Substitutions in a minibinder against a response regulator domain

Target sequence: MAKRILVIDDSRLNLGIISQALSQAGFEVATANNGNEGLEKFKKEKIDLVILDLILPGLDGFGFLQICKNDPLIKHIPVIVLTGRDSLEEIEKTKRLGALECFVKHRMPPNKIKDYIKSYFNQWK

Starting binder sequence: MKFRKVEPSDPSKNIQLLYKFLERFEKESEKDVKFELFVSLEGPPYILLILIRDRKTGEVLDHAEMEVEGGPGIGEVYDLAWSAALALERIKNQ

Predicted starting complex, target first:
Amino acid sequence: MAKRILVIDDSRLNLGIISQALSQAGFEVATANNGNEGLEKFKKEKIDLVILDLILPGLDGFGFLQICKNDPLIKHIPVIVLTGRDSLEEIEKTKRLGALECFVKHRMPPNKIKDYIKSYFNQWK
Amino acid sequence: MKFRKVEPSDPSKNIQLLYKFLERFEKESEKDVKFELFVSLEGPPYILLILIRDRKTGEVLDHAEMEVEGGPGIGEVYDLAWSAALALERIKNQ
Repeated sequence: MAKRILVIDDSRLNLGIISQALSQAGFEVATANNGNEGLEKFKKEKIDLVILDLILPGLDGFGFLQICKNDPLIKHIPVIVLTGRDSLEEIEKTKRLGALECFVKHRMPPNKIKDYIKSYFNQWK
Repeated sequence: MKFRKVEPSDPSKNIQLLYKFLERFEKESEKDVKFELFVSLEGPPYILLILIRDRKTGEVLDHAEMEVEGGPGIGEVYDLAWSAALALERIKNQ
């Protein structure tokens, strides 16, 4: 069965690009343009992995991580953070909050994200 | 290094897809910009170059580029579109 990826980013351009790249690779994709919409979908849909931007209107990515990683129904689902800022403090903070990985957007373009996610799901066969 | 312009009418499906992204970016950008796509005359590897211009002044505001061995593959289109979108974000923050 196809894995379902939730992508949370307030940029409609970024959402469009990564959604198309992941769909072309055979994933089902859900999108949200703010943290509250993302949480709503995460709880309502069967999501297998989350791609999360830190800078979001309203509930930001750190707040999102805290909420989902304290929810026993969804805390086991991996969250990959994509950030526009190359800040060691932020990268370490997301890891402490339970993110699987934190990548910088310009060093982790959609083709590399796709390959990472494919590899992640294959290692758990 | 010398470049030629790549037109939206290019027969390559992958170039046409790249232009669909760039046209959407123009429509959705708050700043009035124009994207132009170029390829180096020298290669392989060729350089695919996107210039981002202020539509009113013609000033080059930023660019994105990628080395390719020939026509871009689908993954290279997504990655180059990603670089262009990030460049737009840099322009917005200036």

The target was a response regulatory domain-containing protein from unclassified Candidatus Omnitrophota, and the binder had 94 residues. The site combined a helical face of the target, including Leu13, Ile17, Gln20 and Ala21, with a neighboring stretch from Lys105 to Asn111. The binder's first helix lay against the helical face, while its second helix spanned both areas.

All structures and changes in binding described here came from computation, not experiment. Each candidate was built on the running best, initially the starting binder, and compared with it.

The first candidate combined Asp79Leu and Glu89Thr. The binder's Asp79 had rested against the target's Pro109 and Asn111, hydrogen bonding to the latter's backbone, while Glu89 only grazed the target's Asn14. The predicted effect was strongly negative, and the model could not place the binder reliably. Leucine's side chain cannot hydrogen bond, which may have mattered, although either substitution could have contributed.

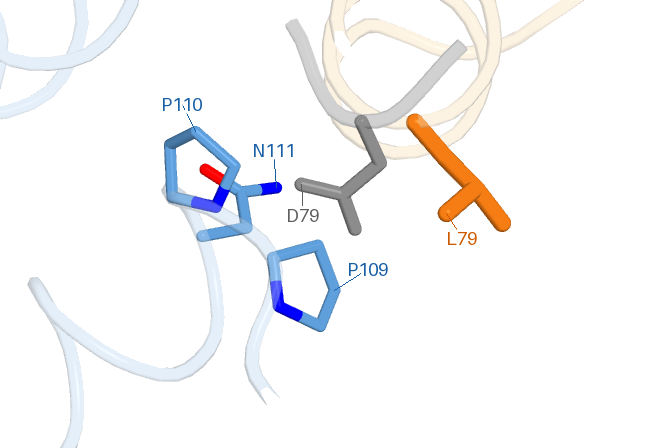
Asp79Leu near the target's Pro109, Pro110 and Asn111, with the old side chain gray, the new one orange and target residues blue. Dashes in these pictures mark polar contacts in a single prediction; the text goes by what most predictions agree on, which may be fewer bonds.

Phe21Glu and Ala85Gln came next. In the binder, Phe21 had covered the target's Ile17 and Gln20, and Ala85 had touched the target's Leu13. The pair had a large negative predicted effect and left the binding pose uncertain. Both put polar groups beside hydrocarbon surface, where they would probably shed water without finding a partner.

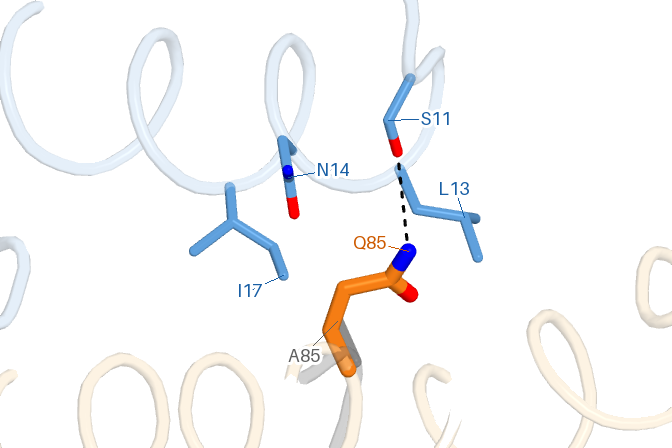
Ala85Gln beside the target's Ser11, Leu13, Asn14 and Ile17.

Arg24Glu and Phe25Met changed neighbors on the binder's first helix. Arg24 had brushed the target's Arg12, and Phe25 had leaned on the target's Leu13 and Ile17. The predicted effect was positive, making this the running best. Glu24 formed a salt bridge with Arg12 and touched Leu13, while Met25 kept only Leu13, and the binder's Ala85 loosened its contact there. Exchanging like charges for opposite ones was a plausible cause, though methionine's share could not be separated.

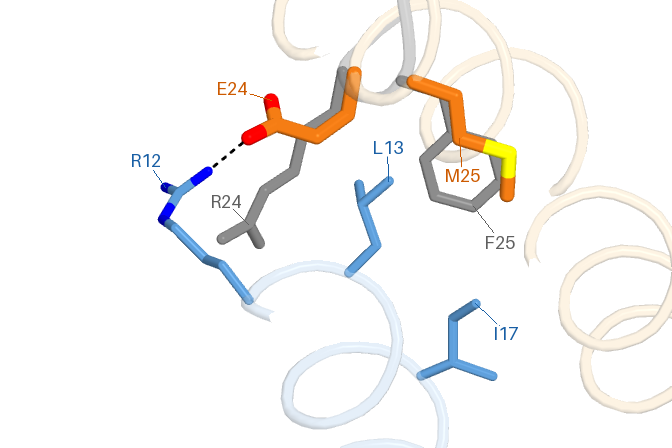
Phe25Met and Arg24Glu with the target's Arg12, Leu13 and Ile17.

Gly75Ser added a small side chain to the binder's second helix, where glycine had scarcely reached the target's Asn111. The predicted effect was neutral, and the running best stood. Serine settled against Asn111, but apparently covered too little surface to matter.

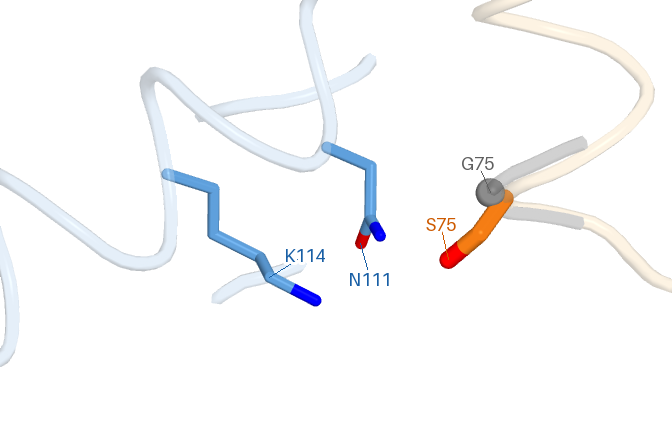
Gly75Ser near the target's Asn111 and Lys114.

Another candidate paired Phe21Thr with Ile74Leu. The binder's Phe21 had lain over the target's Ile17 and Gln20, whereas Ile74 had no lasting target contact. Here the predicted effect was negative, with no dependable pose. Threonine, like glutamate earlier, probably could not replace the ring's broad nonpolar face, but neither had been tried alone.

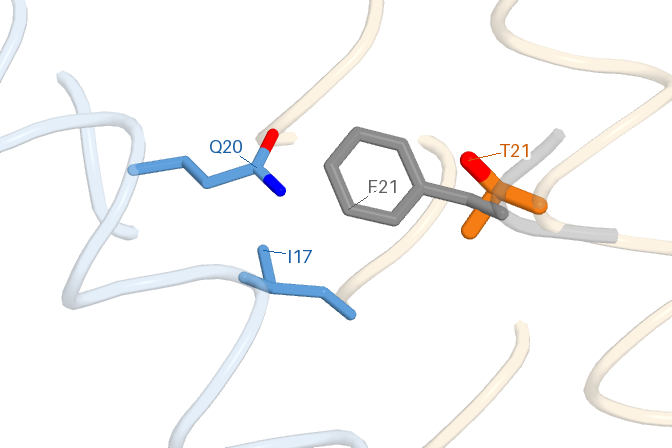
Phe21Thr opposite the target's Ile17 and Gln20.

Leu86Phe altered a second-helix residue that had nestled against the target's Lys105 and His106. This had a strongly negative predicted effect, and no trustworthy complex emerged. The larger, rigid ring may not have fitted the space leucine occupied.

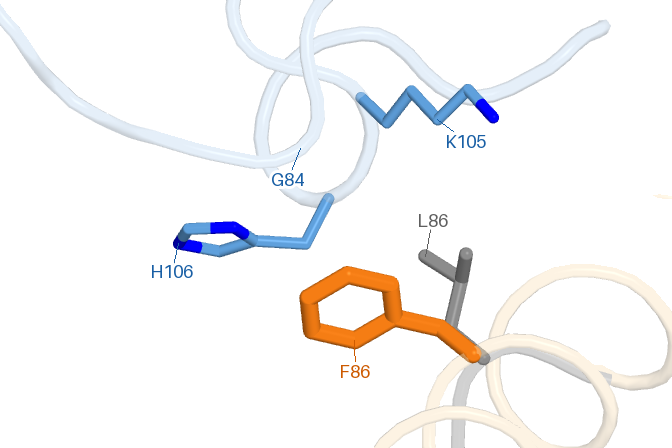
Leu86Phe with the target's Gly84, Lys105 and His106.

Glu24Ala and Leu86Val shortened two binder side chains. Glu24 had engaged the target's Arg12 and Leu13, and Leu86 the target's Lys105 and His106. Their joint predicted effect was negative. Valine kept leucine's partners, but alanine lost the salt bridge and hardly reached Leu13. Elsewhere the binder's Asp79 gained a hydrogen bond to the target's Asn111, and Glu89 a salt bridge to Lys105. These gains apparently did not offset the shorter side chains.

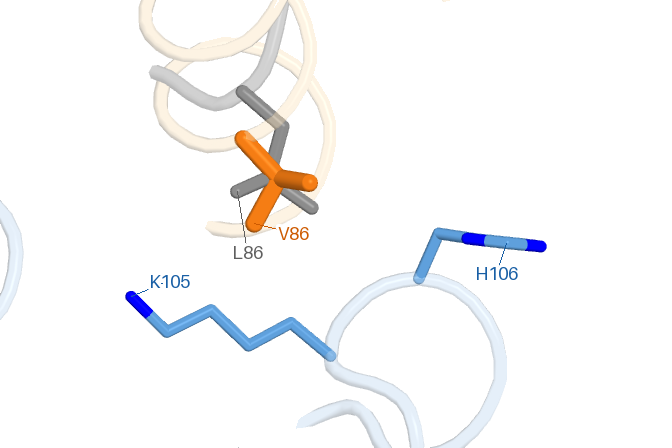
Leu86Val beside the target's Lys105 and His106.

Ala81Trp was tried where the binder's methyl group had sat directly on the target's Ile17. The predicted effect came out negative, and the binder's placement became uncertain. If a side chain that short already reached the target, there was probably little room for tryptophan.

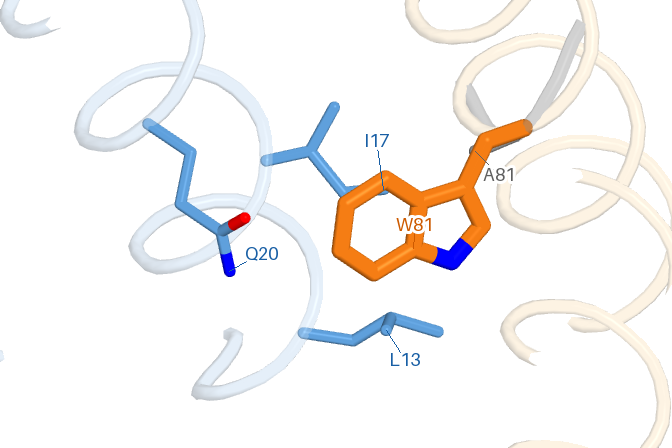
Ala81Trp facing the target's Leu13, Ile17 and Gln20.

Glu28His and Glu89Ser replaced two of the binder's acids. In the running best, Glu28 had formed a salt bridge with the target's Arg12 and touched Leu13, while Glu89 had hydrogen bonded to the target's Asn14. The predicted effect proved negative. Neither replacement held a steady contact, and the binder's Glu24 also slipped off Leu13. Both glutamates' reach and polarity seemed useful, though their separate contributions were unknown.

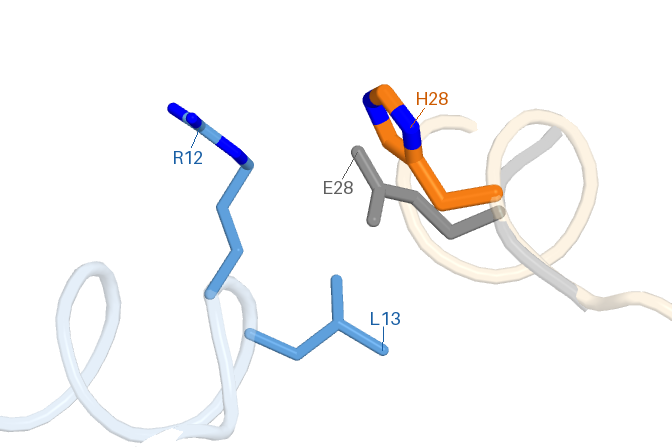
Glu28His near the target's Arg12 and Leu13.

Gly75Tyr returned to the binder glycine that had only skimmed the target's Asn111. The predicted effect was large and positive, and this candidate became the running best. Tyrosine lay against the target's Ala21, Gln24, Asn111 and Lys114 and hydrogen bonded to the backbone of Ala21 and Ala25. The binder's Tyr78 also gained contact with the target's Pro110. Unlike serine, tyrosine could span the two sides of the site, likely filling empty space with its ring while anchoring its hydroxyl.

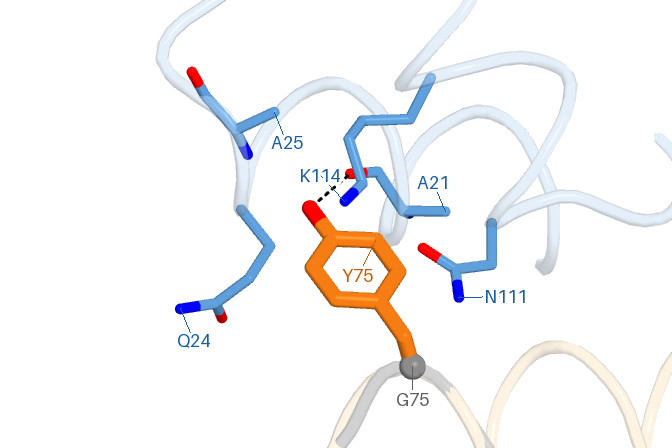
Gly75Tyr among the target's Ala21, Gln24, Ala25, Asn111 and Lys114.

Lys13Glu was then combined with Tyr75Val. The binder's Lys13 had no regular partner on the target, while Tyr75 had stretched from the target's Asn111 to Ala21 and Ala25. The predicted effect was sharply negative. Glu13 stayed out of contact, valine reached only Asn111, and the binder's Tyr78 lost the target's Pro110. Losing tyrosine's reach was the likelier cause.

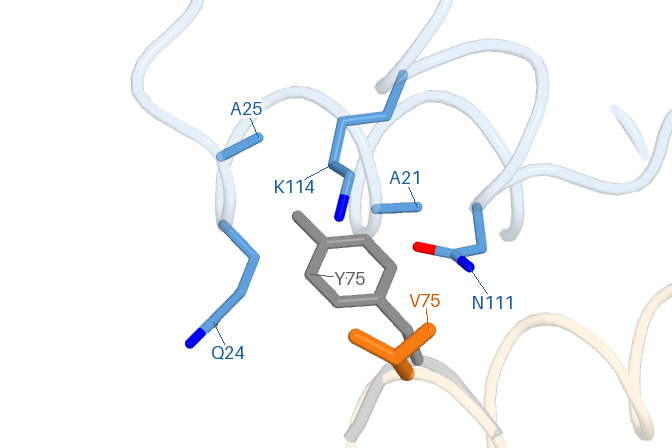
Tyr75Val with the target's Ala21, Gln24, Ala25, Asn111 and Lys114.

Phe35Leu and Val68Ile lay in the binder's second and fourth strands, where neither original residue had steadily touched the target. Together they had a positive predicted effect and were carried forward in a new running best. The replacements made no steady target contact either, so the interface did not explain the gain. Adjusted packing within the binder was one possibility.

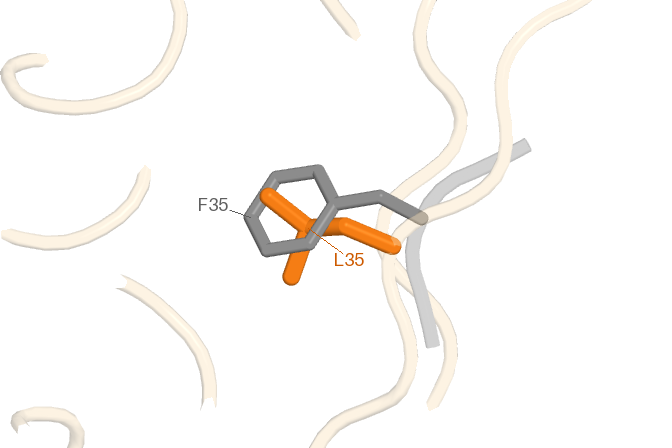
Phe35Leu in the binder, with no target residue close enough to be drawn.

Trp82Glu changed the middle of the binder's second helix. Trp82 had fitted among the target's Asn14, Ile17, Leu82, Lys105, Pro109 and Pro110, hydrogen bonding to the Lys105 backbone. A large negative effect was predicted, and the model found no convincing pose. Glutamate would probably leave this largely nonpolar pocket underfilled while burying a charge in it.

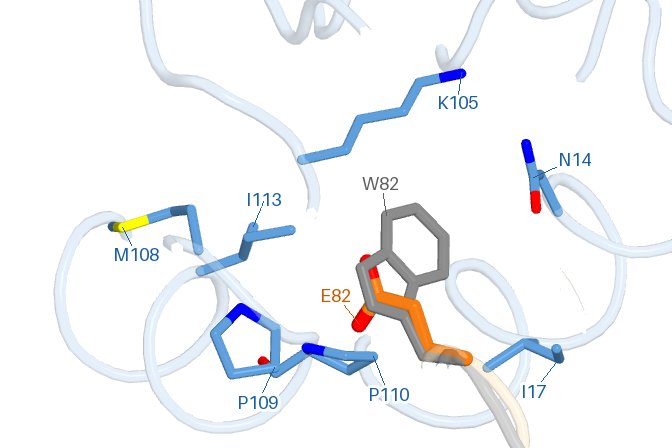
Trp82Glu, laid onto the earlier design's pose, with the target's Asn14, Ile17, Lys105, Met108, Pro109, Pro110 and Ile113.

Tyr78Trp enlarged a binder ring that had contacted the target's Gln20, Ala21, Gln24 and Pro110. Its predicted effect was strongly negative. Tryptophan kept the other partners but lost Pro110. That modest change did not fully explain the penalty, which suggested that the ring's exact shape mattered.

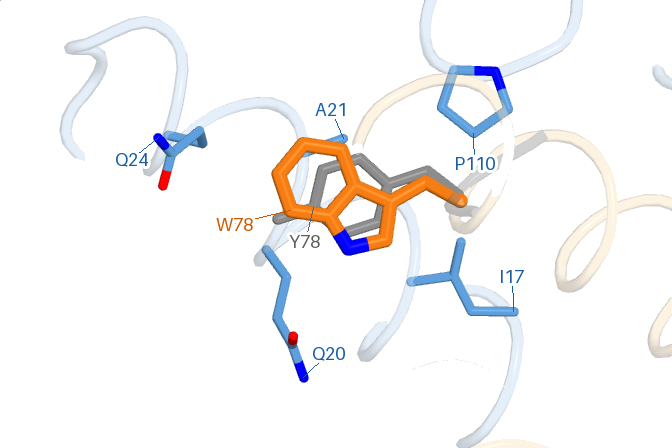
Tyr78Trp near the target's Ile17, Gln20, Ala21, Gln24 and Pro110.

Leu41Glu and Tyr75Asp formed another pair. The binder's Leu41 sat in a loop without stable target contact, while Tyr75 had supplied ring packing and hydrogen bonds to the target's backbone. The predicted effect was heavily negative. Glu41 found no partner. Asp75 touched the target's Asn111 and formed a salt bridge with Lys114, and the binder's Glu28 added packing against the target's Arg12. The new charge pair was apparently a poor exchange for tyrosine's fit.

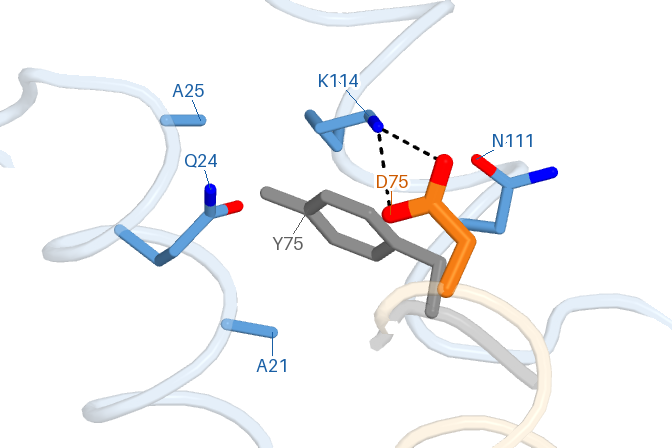
Tyr75Asp with the target's Ala21, Gln24, Ala25, Asn111 and Lys114.

Tyr78His came together with Ala85Glu. The binder's Tyr78 had bridged the target's helical face and Pro110, and Ala85 had lightly touched the target's Leu13, Asn14 and Ile17. The predicted effect was negative by a wide margin, and the pose was unreliable. Histidine may have covered too little surface, or glutamate, like glutamine before it, may have been too long and polar for position 85.

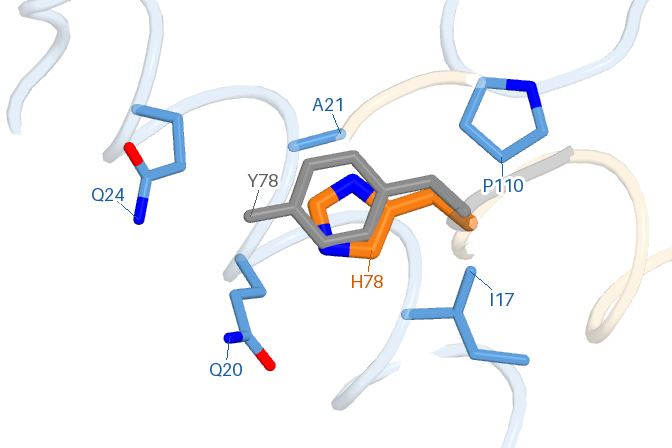
Tyr78His beside the target's Ile17, Gln20, Ala21, Gln24 and Pro110.

Asp79Gly removed the binder side chain that had met the target's Pro109 and hydrogen bonded to the backbone of Asn111. On its own, this had a negative predicted effect. Glycine merely grazed the target's Pro110. As with the earlier leucine, the missing hydrogen bond was a likely cost, and glycine may also have loosened the helix.

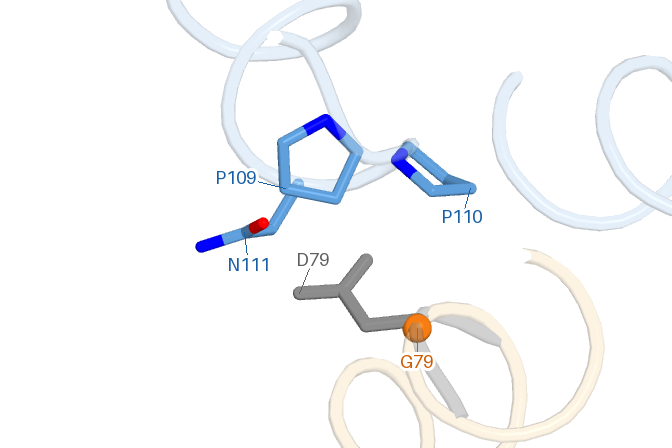
Asp79Gly near the target's Pro109, Pro110 and Asn111.

Glu24Ile and Glu28Arg revisited the binder's first helix. Both glutamates had touched the target's Leu13, but by this stage only Glu28 held a salt bridge with Arg12. The predicted effect fell on the negative side. Isoleucine barely met Leu13, and the new arginine sat close to the target's Arg12. Repulsion there would mirror the earlier gain that accompanied Arg24Glu, though isoleucine could have contributed too.

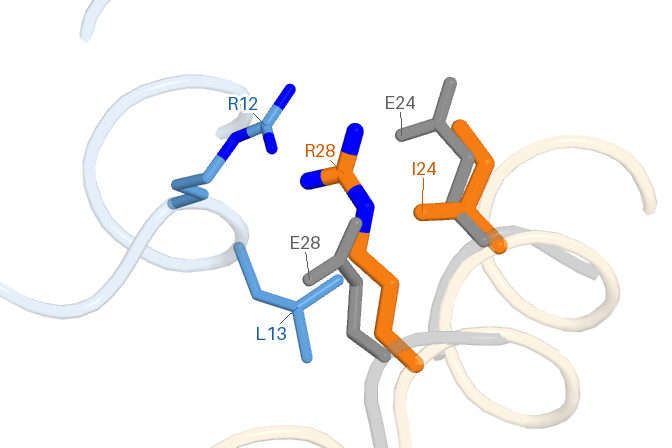
Glu28Arg and Glu24Ile opposite the target's Arg12 and Leu13.

Glu24Pro was paired with Tyr75Ala. The binder's Glu24 had rested on the target's Leu13, and Tyr75 had occupied the space between the target's Ala21 and Asn111. The prediction showed a large negative effect. Proline still touched Leu13, but the binder's Glu28 no longer did, and alanine retained only Asn111. Proline may have distorted the helix, while alanine, like valine and aspartate, lacked tyrosine's reach.

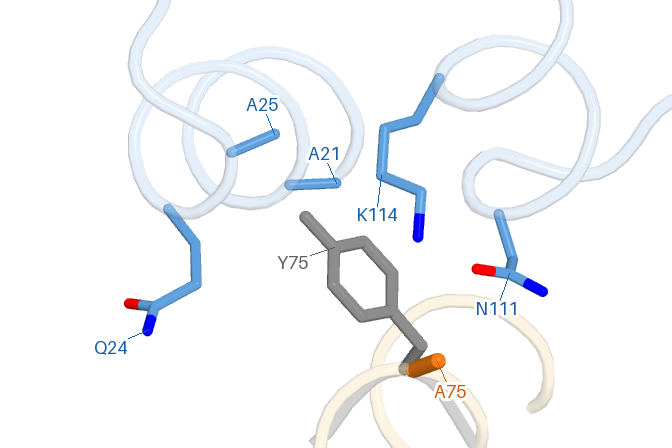
Tyr75Ala with the target's Ala21, Gln24, Ala25, Asn111 and Lys114.

The best design overall carried Arg24Glu, Phe25Met, Phe35Leu, Val68Ile and Gly75Tyr. Their combined predicted effect relative to the start was strongly positive, and the interface was modelled with confidence.

Final binder sequence: MKFRKVEPSDPSKNIQLLYKFLEEMEKESEKDVKLELFVSLEGPPYILLILIRDRKTGEVLDHAEMEIEGGPGIYEVYDLAWSAALALERIKNQ

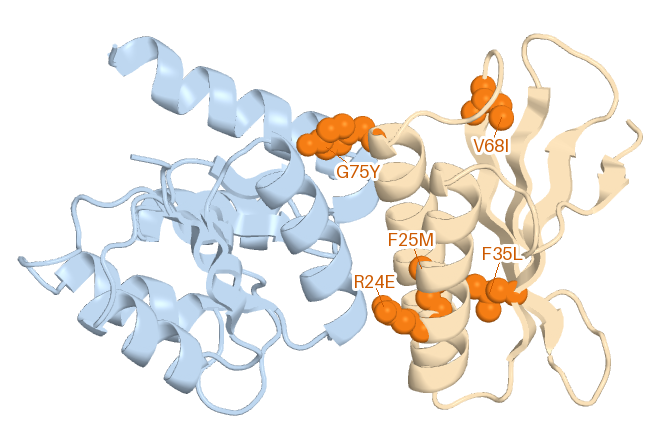
The whole final complex, with the target pale blue, the binder pale orange and side chains that differ from the start as orange spheres.

The predictions favored an interface built on the binder's second helix. Trp82 filled the pocket between the target's Ile17 and Pro109, Tyr78 joined the helical face to Pro110, and Tyr75 combined ring packing with hydrogen bonds to the target's backbone. Around these, the favored binder residues were aspartate at 79 for the target's Asn111 backbone, leucine at 86 against Lys105 and His106, and small alanines at 81 and 85.

On the first helix, the predictions favored phenylalanine at 21 over the target's Ile17, and glutamates at 24 and 28 near Arg12, with Met25 alongside on Leu13. Those preferences, like the ones for Ala85, for Glu89 near the target's Asn14 and for the strand residues Leu35 and Ile68, rested on paired substitutions and were less certain. The changes to avoid, by these predictions, were positive charge facing the target's Arg12, short side chains at binder position 75, polar replacements on nonpolar contacts, and extra bulk at binder positions 78, 81 and 86.